Q: The target is the ribosomal processing cysteine protease Prp from Treponema, possibly one domain of it: MLLEVGDRGQFLSAVASGHAARGTRGGDVVCAAVSVLLRTAVLGLERLGPQIEAADRGFLSFRVGGCPDSALALLCFTAEFLERGLRTLMQEYPSSVHLCVRRGVVCA

The starting nanobody, numbered sequentially rather than by an antibody scheme, is: QVQLVESGGGLVQSGDSLRLSCTASGRISSHWIIGWYRQAPGKRRELVADILNGKPWNYADSVKGRFTISRDNTKDTVYLQMNSLKPEDTAVYYCNAHDIDLGEQYWGKGTQVTVSS

A: Every structure and outcome here is a prediction, and none rests on measurement.

Q: Is N53F, in the binder's CDR2, likely to strengthen binding?

A: No, it probably weakens it. Asn53 only grazes the target's Phe59, whereas phenylalanine lies against both Val15 and Phe59. However, the binder's Trp57 loses contact with the target's Ser13 and Ser61, so the larger ring may gain its place at a neighbour's expense.

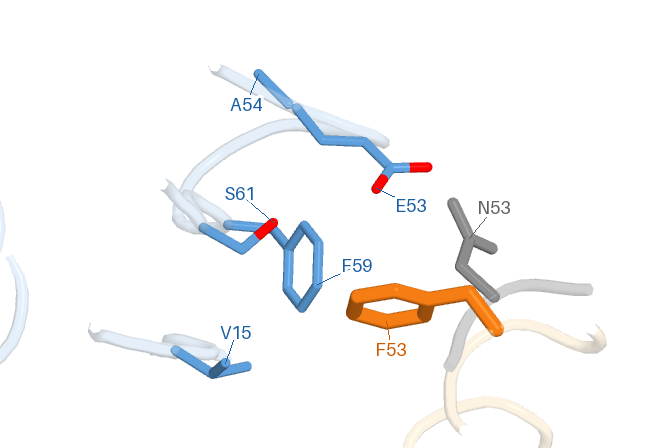
N53F near the target's Val15, Glu53 and Phe59, with the old side chain gray, the new one orange and target residues blue. Dashes in these pictures mark polar contacts in a single prediction; the text goes by what most predictions agree on, which may be fewer bonds.

Q: Is predicted binding worse or better with L52R, W57G, H98L and L102Y together?

A: Far worse, with no reliable placement on the target. In the starting design, Leu52 rests on the target's Val15 and Phe59, while Trp57 covers Ser13, Val15, Ser61 and Arg63. Adding charge at that partly hydrophobic patch and removing the indole are plausible causes, though the two CDR3 changes could also contribute.

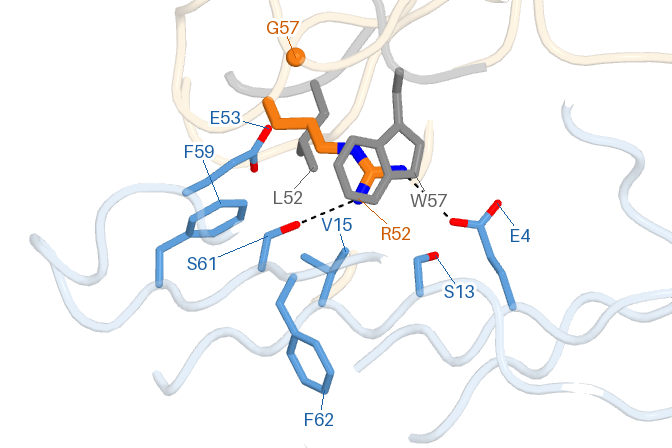
L52R and W57G beside the target's Glu4, Val15, Phe59 and Ser61.

Q: Suppose I say that W57D alone would impair recognition of the target. True?

A: True, predicted recognition is severely impaired, and no dependable complex emerges. Besides spanning the target's strands, Trp57 hydrogen-bonds to Glu4 and, through its backbone, to Arg63. Aspartate probably covers too little surface and brings a negative charge near Glu4.

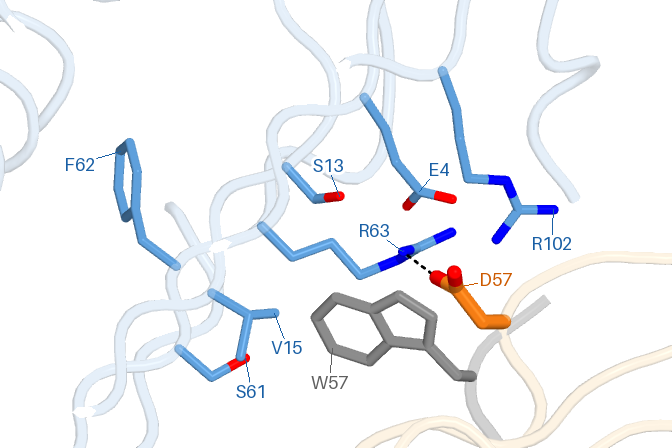
W57D among the target's Glu4, Ser13, Val15, Ser61 and Arg63.

Q: Are L52F and N58V, both in CDR2, likely to make the binder stickier?

A: No, likely less sticky. Phe52 keeps the target's Val15 and Phe59 and adds Ser61, but Val58 trades asparagine's hydrogen bonds with Glu4 and Arg63 for contact with Leu12. The binder shifts and picks up some contacts, yet loses the Trp57 bond to Glu4, the Asp50 salt bridge to the target's Arg102, and the Ile100 backbone bond to Met1. Either change could be responsible.

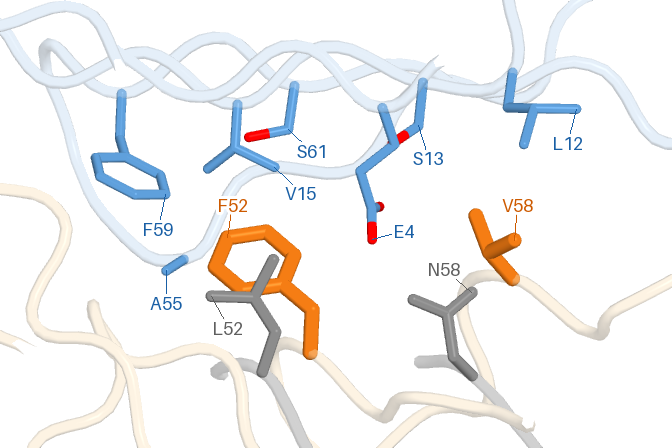
L52F and N58V with the target's Glu4, Leu12, Val15 and Phe59.

Q: Does combining Y59D, I100T, D101Y and L102V disrupt the modelled association?

A: Yes, badly enough to leave no credible binding mode. In CDR3, Ile100 normally nestles against the target's Met1 and Val15, and Asp101 hydrogen-bonds to Ser17. The other two positions make only marginal contact. A smaller, polar residue at 100 or a bulky ring at 101 may fit poorly, but neither is tested alone.

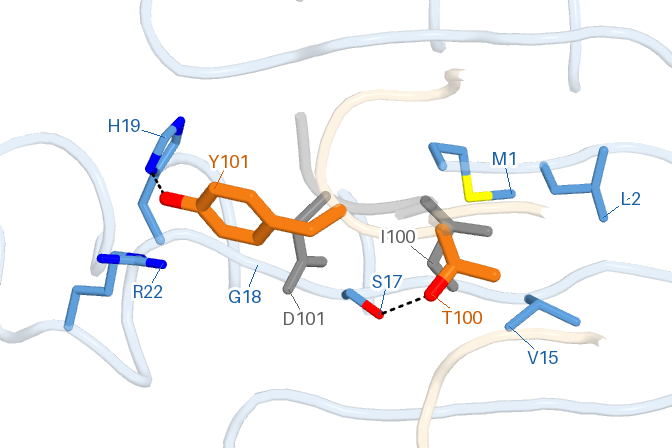
D101Y and I100T near the target's Met1, Val15 and Ser17.

Q: If the N58Y variant were made, would it be expected to lose grip?

A: Yes, its predicted grip loosens sharply, and its position becomes uncertain. Asn58 hydrogen-bonds to the target's Glu4 and Arg63. A compact amide can both donate and accept such bonds, and tyrosine is probably too long to reproduce the arrangement.

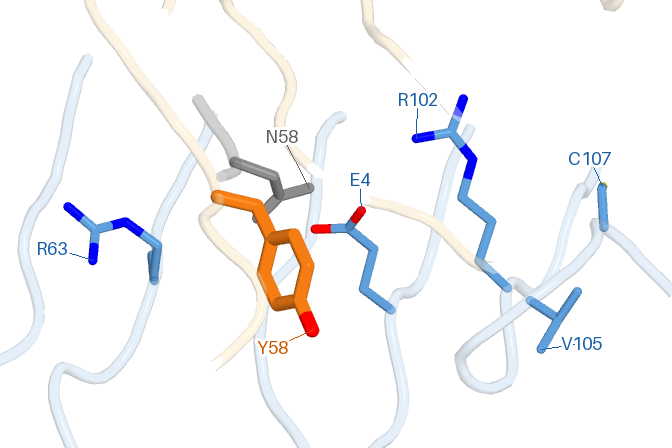
N58Y next to the target's Glu4 and Arg63.

Q: Are I33L in CDR1 and H98L, D101Q and L102R in CDR3 likely to strengthen binding?

A: Yes, likely, and this variant becomes the parent sequence. Leu98 keeps histidine's contact with the target's Cys100 and adds Leu2, which Ile100 now reaches too. Gln101 gives up the Ser17 hydrogen bond and Ala20 contact, lying along Ser17 and Gly18 instead. Leu33 settles against the target's Arg102, while the binder's own Arg102 remains peripheral. Better hydrophobic contact around Leu2 may help, but the credit belongs to the set.

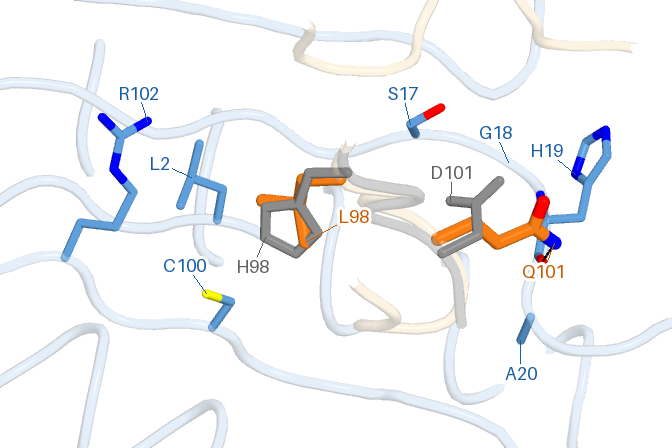
D101Q and H98L with the target's Leu2, Ser17, Gly18 and Cys100.

Q: Is predicted binding worse or better with E104L and Q105E, further along CDR3?

A: Better, so both join the parent sequence. Neither position touches the target consistently before or after, so the contacts in this variant do not explain the gain.

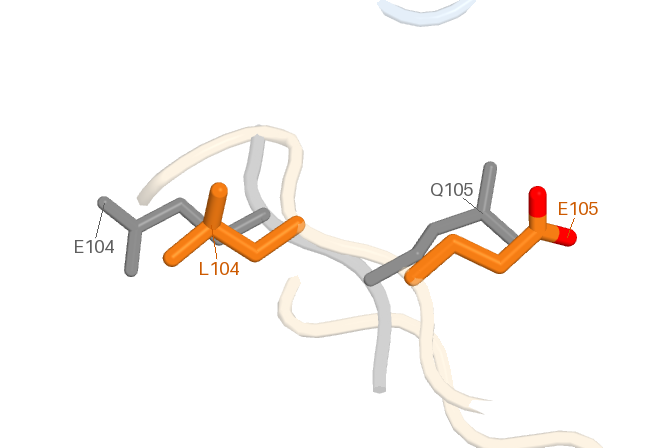
Q105E and E104L, with no target residue close enough to be drawn.

Q: H31I, N58E, Q101Y and R102T together would impair recognition. True?

A: True, the predicted loss is large, with no trustworthy docked arrangement. In the parent sequence, His31 hydrogen-bonds to the target's Asp56 and touches Phe59, and isoleucine's side chain cannot make that bond. Glu58 would put an acid near the target's Glu4, and Tyr101 might crowd Ser17 and Gly18. The individual effects cannot be separated.

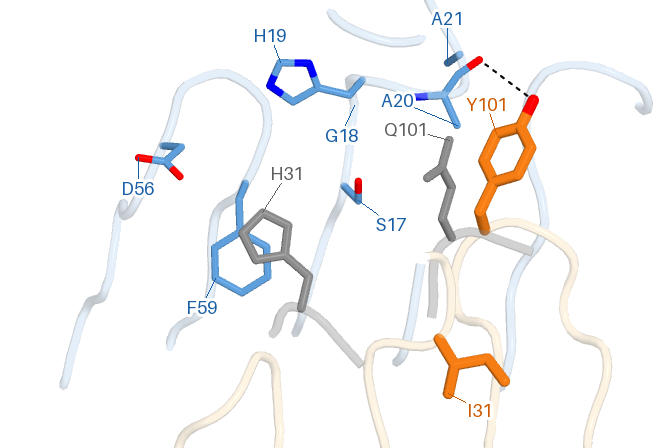
Q101Y and H31I near the target's Ser17, Gly18, Asp56 and Phe59.

Q: Are R102K and G103W in CDR3 likely to make the binder stickier?

A: No, likely far less sticky, and the complex is no longer convincingly modelled. The binder's Arg102 just brushes the target's His98, and Gly103 sits at the edge of His98 and Cys100. Since lysine preserves the charge, tryptophan's bulk is the likelier problem, though that is an inference.

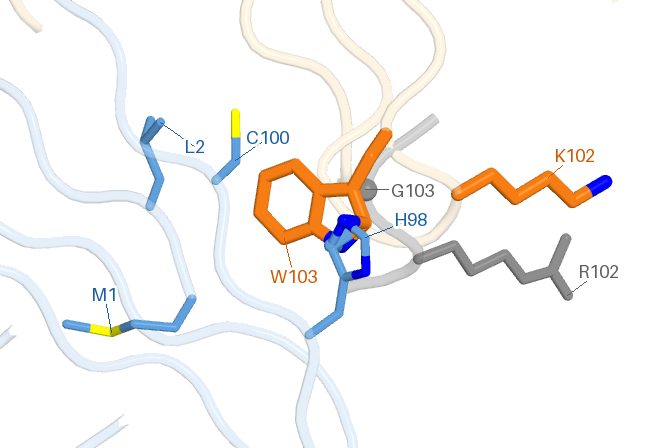
G103W and R102K beside the target's His98 and Cys100.

Q: Does I100V disrupt the predicted association?

A: No, it is essentially unaffected, and the parent sequence keeps isoleucine. Valine retains the backbone bond to the target's Met1 and the contacts with Met1, Val15 and Ser17, losing only Leu2. A slightly shorter branched hydrophobic side chain seems sufficient.

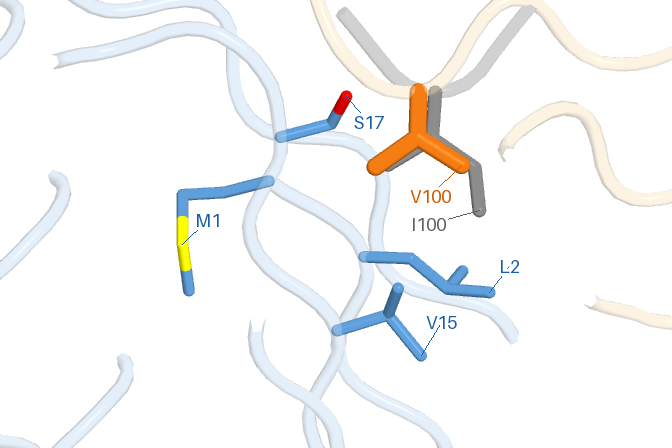
I100V against the target's Met1, Leu2, Val15 and Ser17.

Q: Would a variant with L33F, N53R, N58L and G103R be expected to lose grip?

A: Yes, its predicted grip loosens greatly, leaving no well-defined complex. Leucine cannot supply the Asn58 side-chain bonds to the target's Glu4 and Arg63. The variant also replaces Asn53, which now hydrogen-bonds to the target's Glu53 and rests on Phe59, and it adds bulk at 33 and 103. Any of these could contribute.

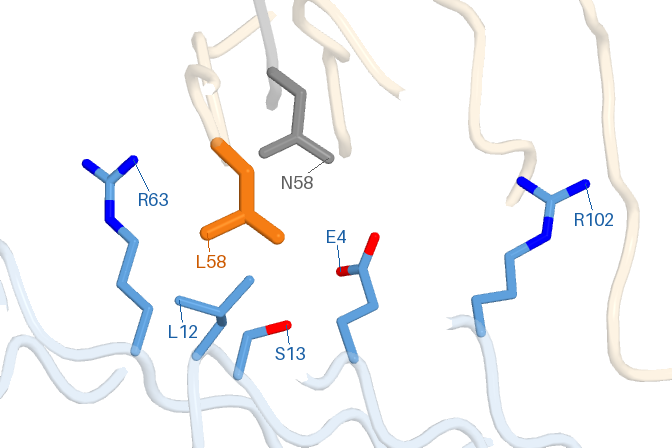
N58L near the target's Glu4, Leu12 and Arg63.

Q: Is L33Q likely to strengthen binding?

A: No, it is probably neutral, so Leu33 stays. In the current parent sequence, leucine only skims the target's Leu2 and Arg102, whereas glutamine hydrogen-bonds to Glu4 and Arg102. The binder's His31 and Asp61 also gain contacts, while Trp57 loses the target's Val15. New hydrogen bonds may simply repay the cost of taking polar groups out of water.

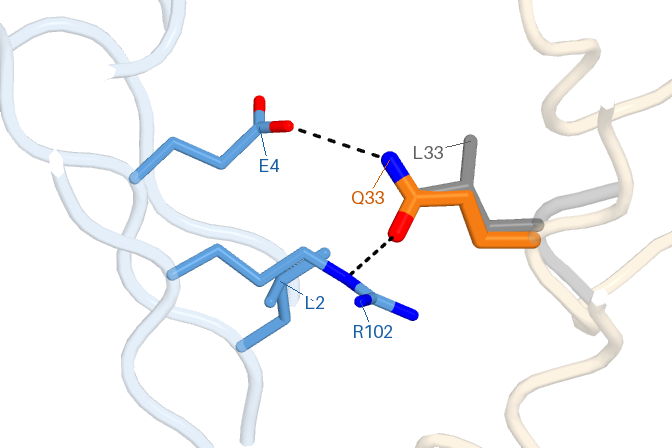
L33Q with the target's Leu2, Glu4 and Arg102.

Q: Is predicted binding worse or better with L98H and Q101D, which restore two starting residues?

A: Worse, so Leu98 and Gln101 remain. The binder's His98 keeps the target's Cys100 but loses Leu2. Asp101 exchanges Gly18 for Ala20 and recovers its Ser17 hydrogen bond, and Trp57 regains Ser13, yet these do not compensate. This supports Leu98 and Gln101 as a pair without showing which matters more.

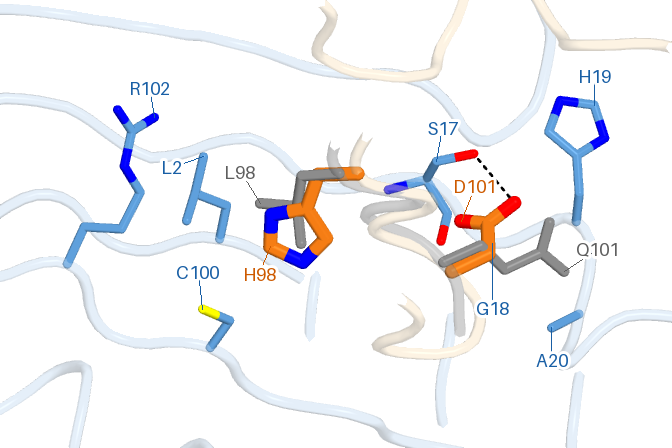
Q101D and L98H near the target's Leu2, Ser17, Ala20 and Cys100.

Q: L33S would impair recognition. True?

A: Not true; predicted recognition holds steady, and the parent sequence is unchanged. Serine replaces leucine's faint contacts with a hydrogen bond to the target's Arg102, while Trp57 loses Val15 and Ser61. With leucine, glutamine and serine faring alike, position 33 looks tolerant.

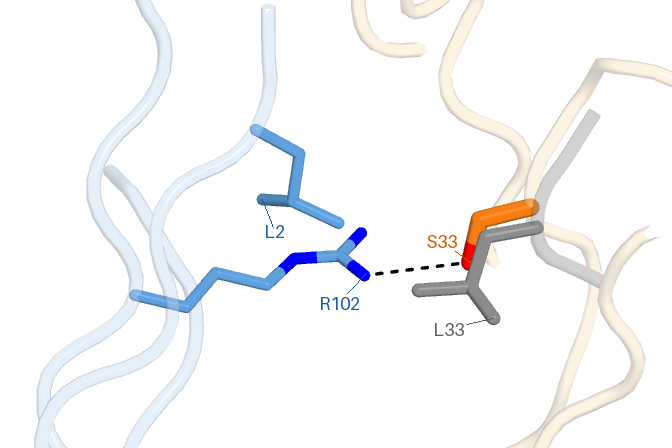
L33S beside the target's Leu2 and Arg102.

Q: Is G103A likely to make the binder stickier?

A: Yes, likely stickier, and the change is kept. Glycine hardly reaches the target's His98 and Cys100, whereas alanine sits against His98, Leu99 and Cys100. Its methyl group probably fills a shallow space and may also steady the loop. A tight space would fit the poor outcomes with tryptophan and arginine here, although both come with other changes.

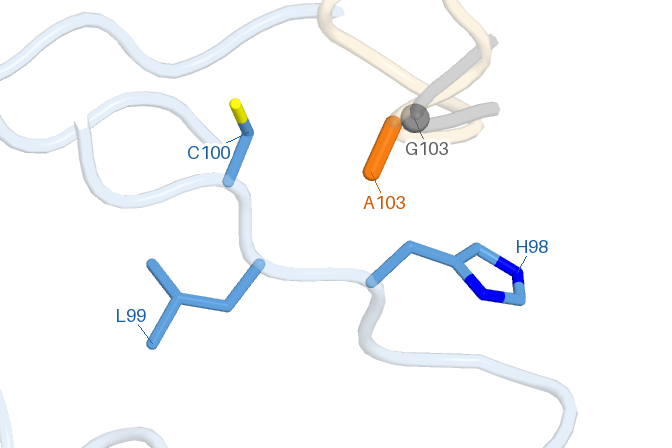
G103A against the target's His98, Leu99 and Cys100.

Q: Which design comes out best overall?

A: The one carrying I33L, H98L, D101Q, L102R, G103A, E104L and Q105E. It is predicted to bind far better than the start, with a confidently modelled interface. In this complex, Glu105 forms a salt bridge with the target's Arg102, a contact not seen when that change first appears.

Its sequence is: QVQLVESGGGLVQSGDSLRLSCTASGRISSHWLIGWYRQAPGKRRELVADILNGKPWNYADSVKGRFTISRDNTKDTVYLQMNSLKPEDTAVYYCNALDIQRALEYWGKGTQVTVSS

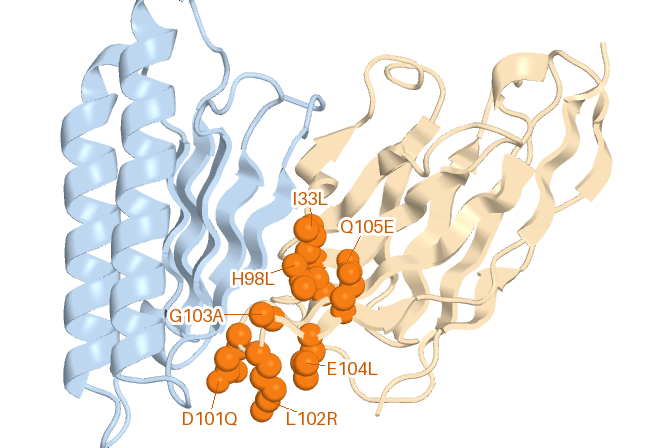
The whole final complex, with the target pale blue, the binder pale orange and side chains that differ from the start as orange spheres.

Q: What does this target want from a binder?

A: The predictions favor a CDR2 that covers the strands and meets their charged residues precisely. That means a broad aromatic Trp57 over the target's Val15, Ser61 and Arg63, a compact Asn58 bonding to Glu4 and Arg63, Leu52 on Val15 and Phe59, and a small polar Asn53 near Glu53. Single changes support positions 53, 57 and 58 most directly.

In CDR3, they favor isoleucine or valine at 100 against the target's Met1 and Val15, Leu98 on Leu2 and Cys100 together with Gln101 along Ser17 and Gly18, and a small alanine at 103. Leu104 and Glu105 are favored as a pair. The binder's Tyr37, Asn96 and Glu105 offer polar partners to the target's Arg102, while position 33 accepts several side chains.

The predictions argue against aspartate at 57, phenylalanine at 53 and tyrosine at 58. Less certainly, since the evidence comes from combined changes, they also disfavor other replacements of Asn58, tyrosine at 101 and bulky residues at 103.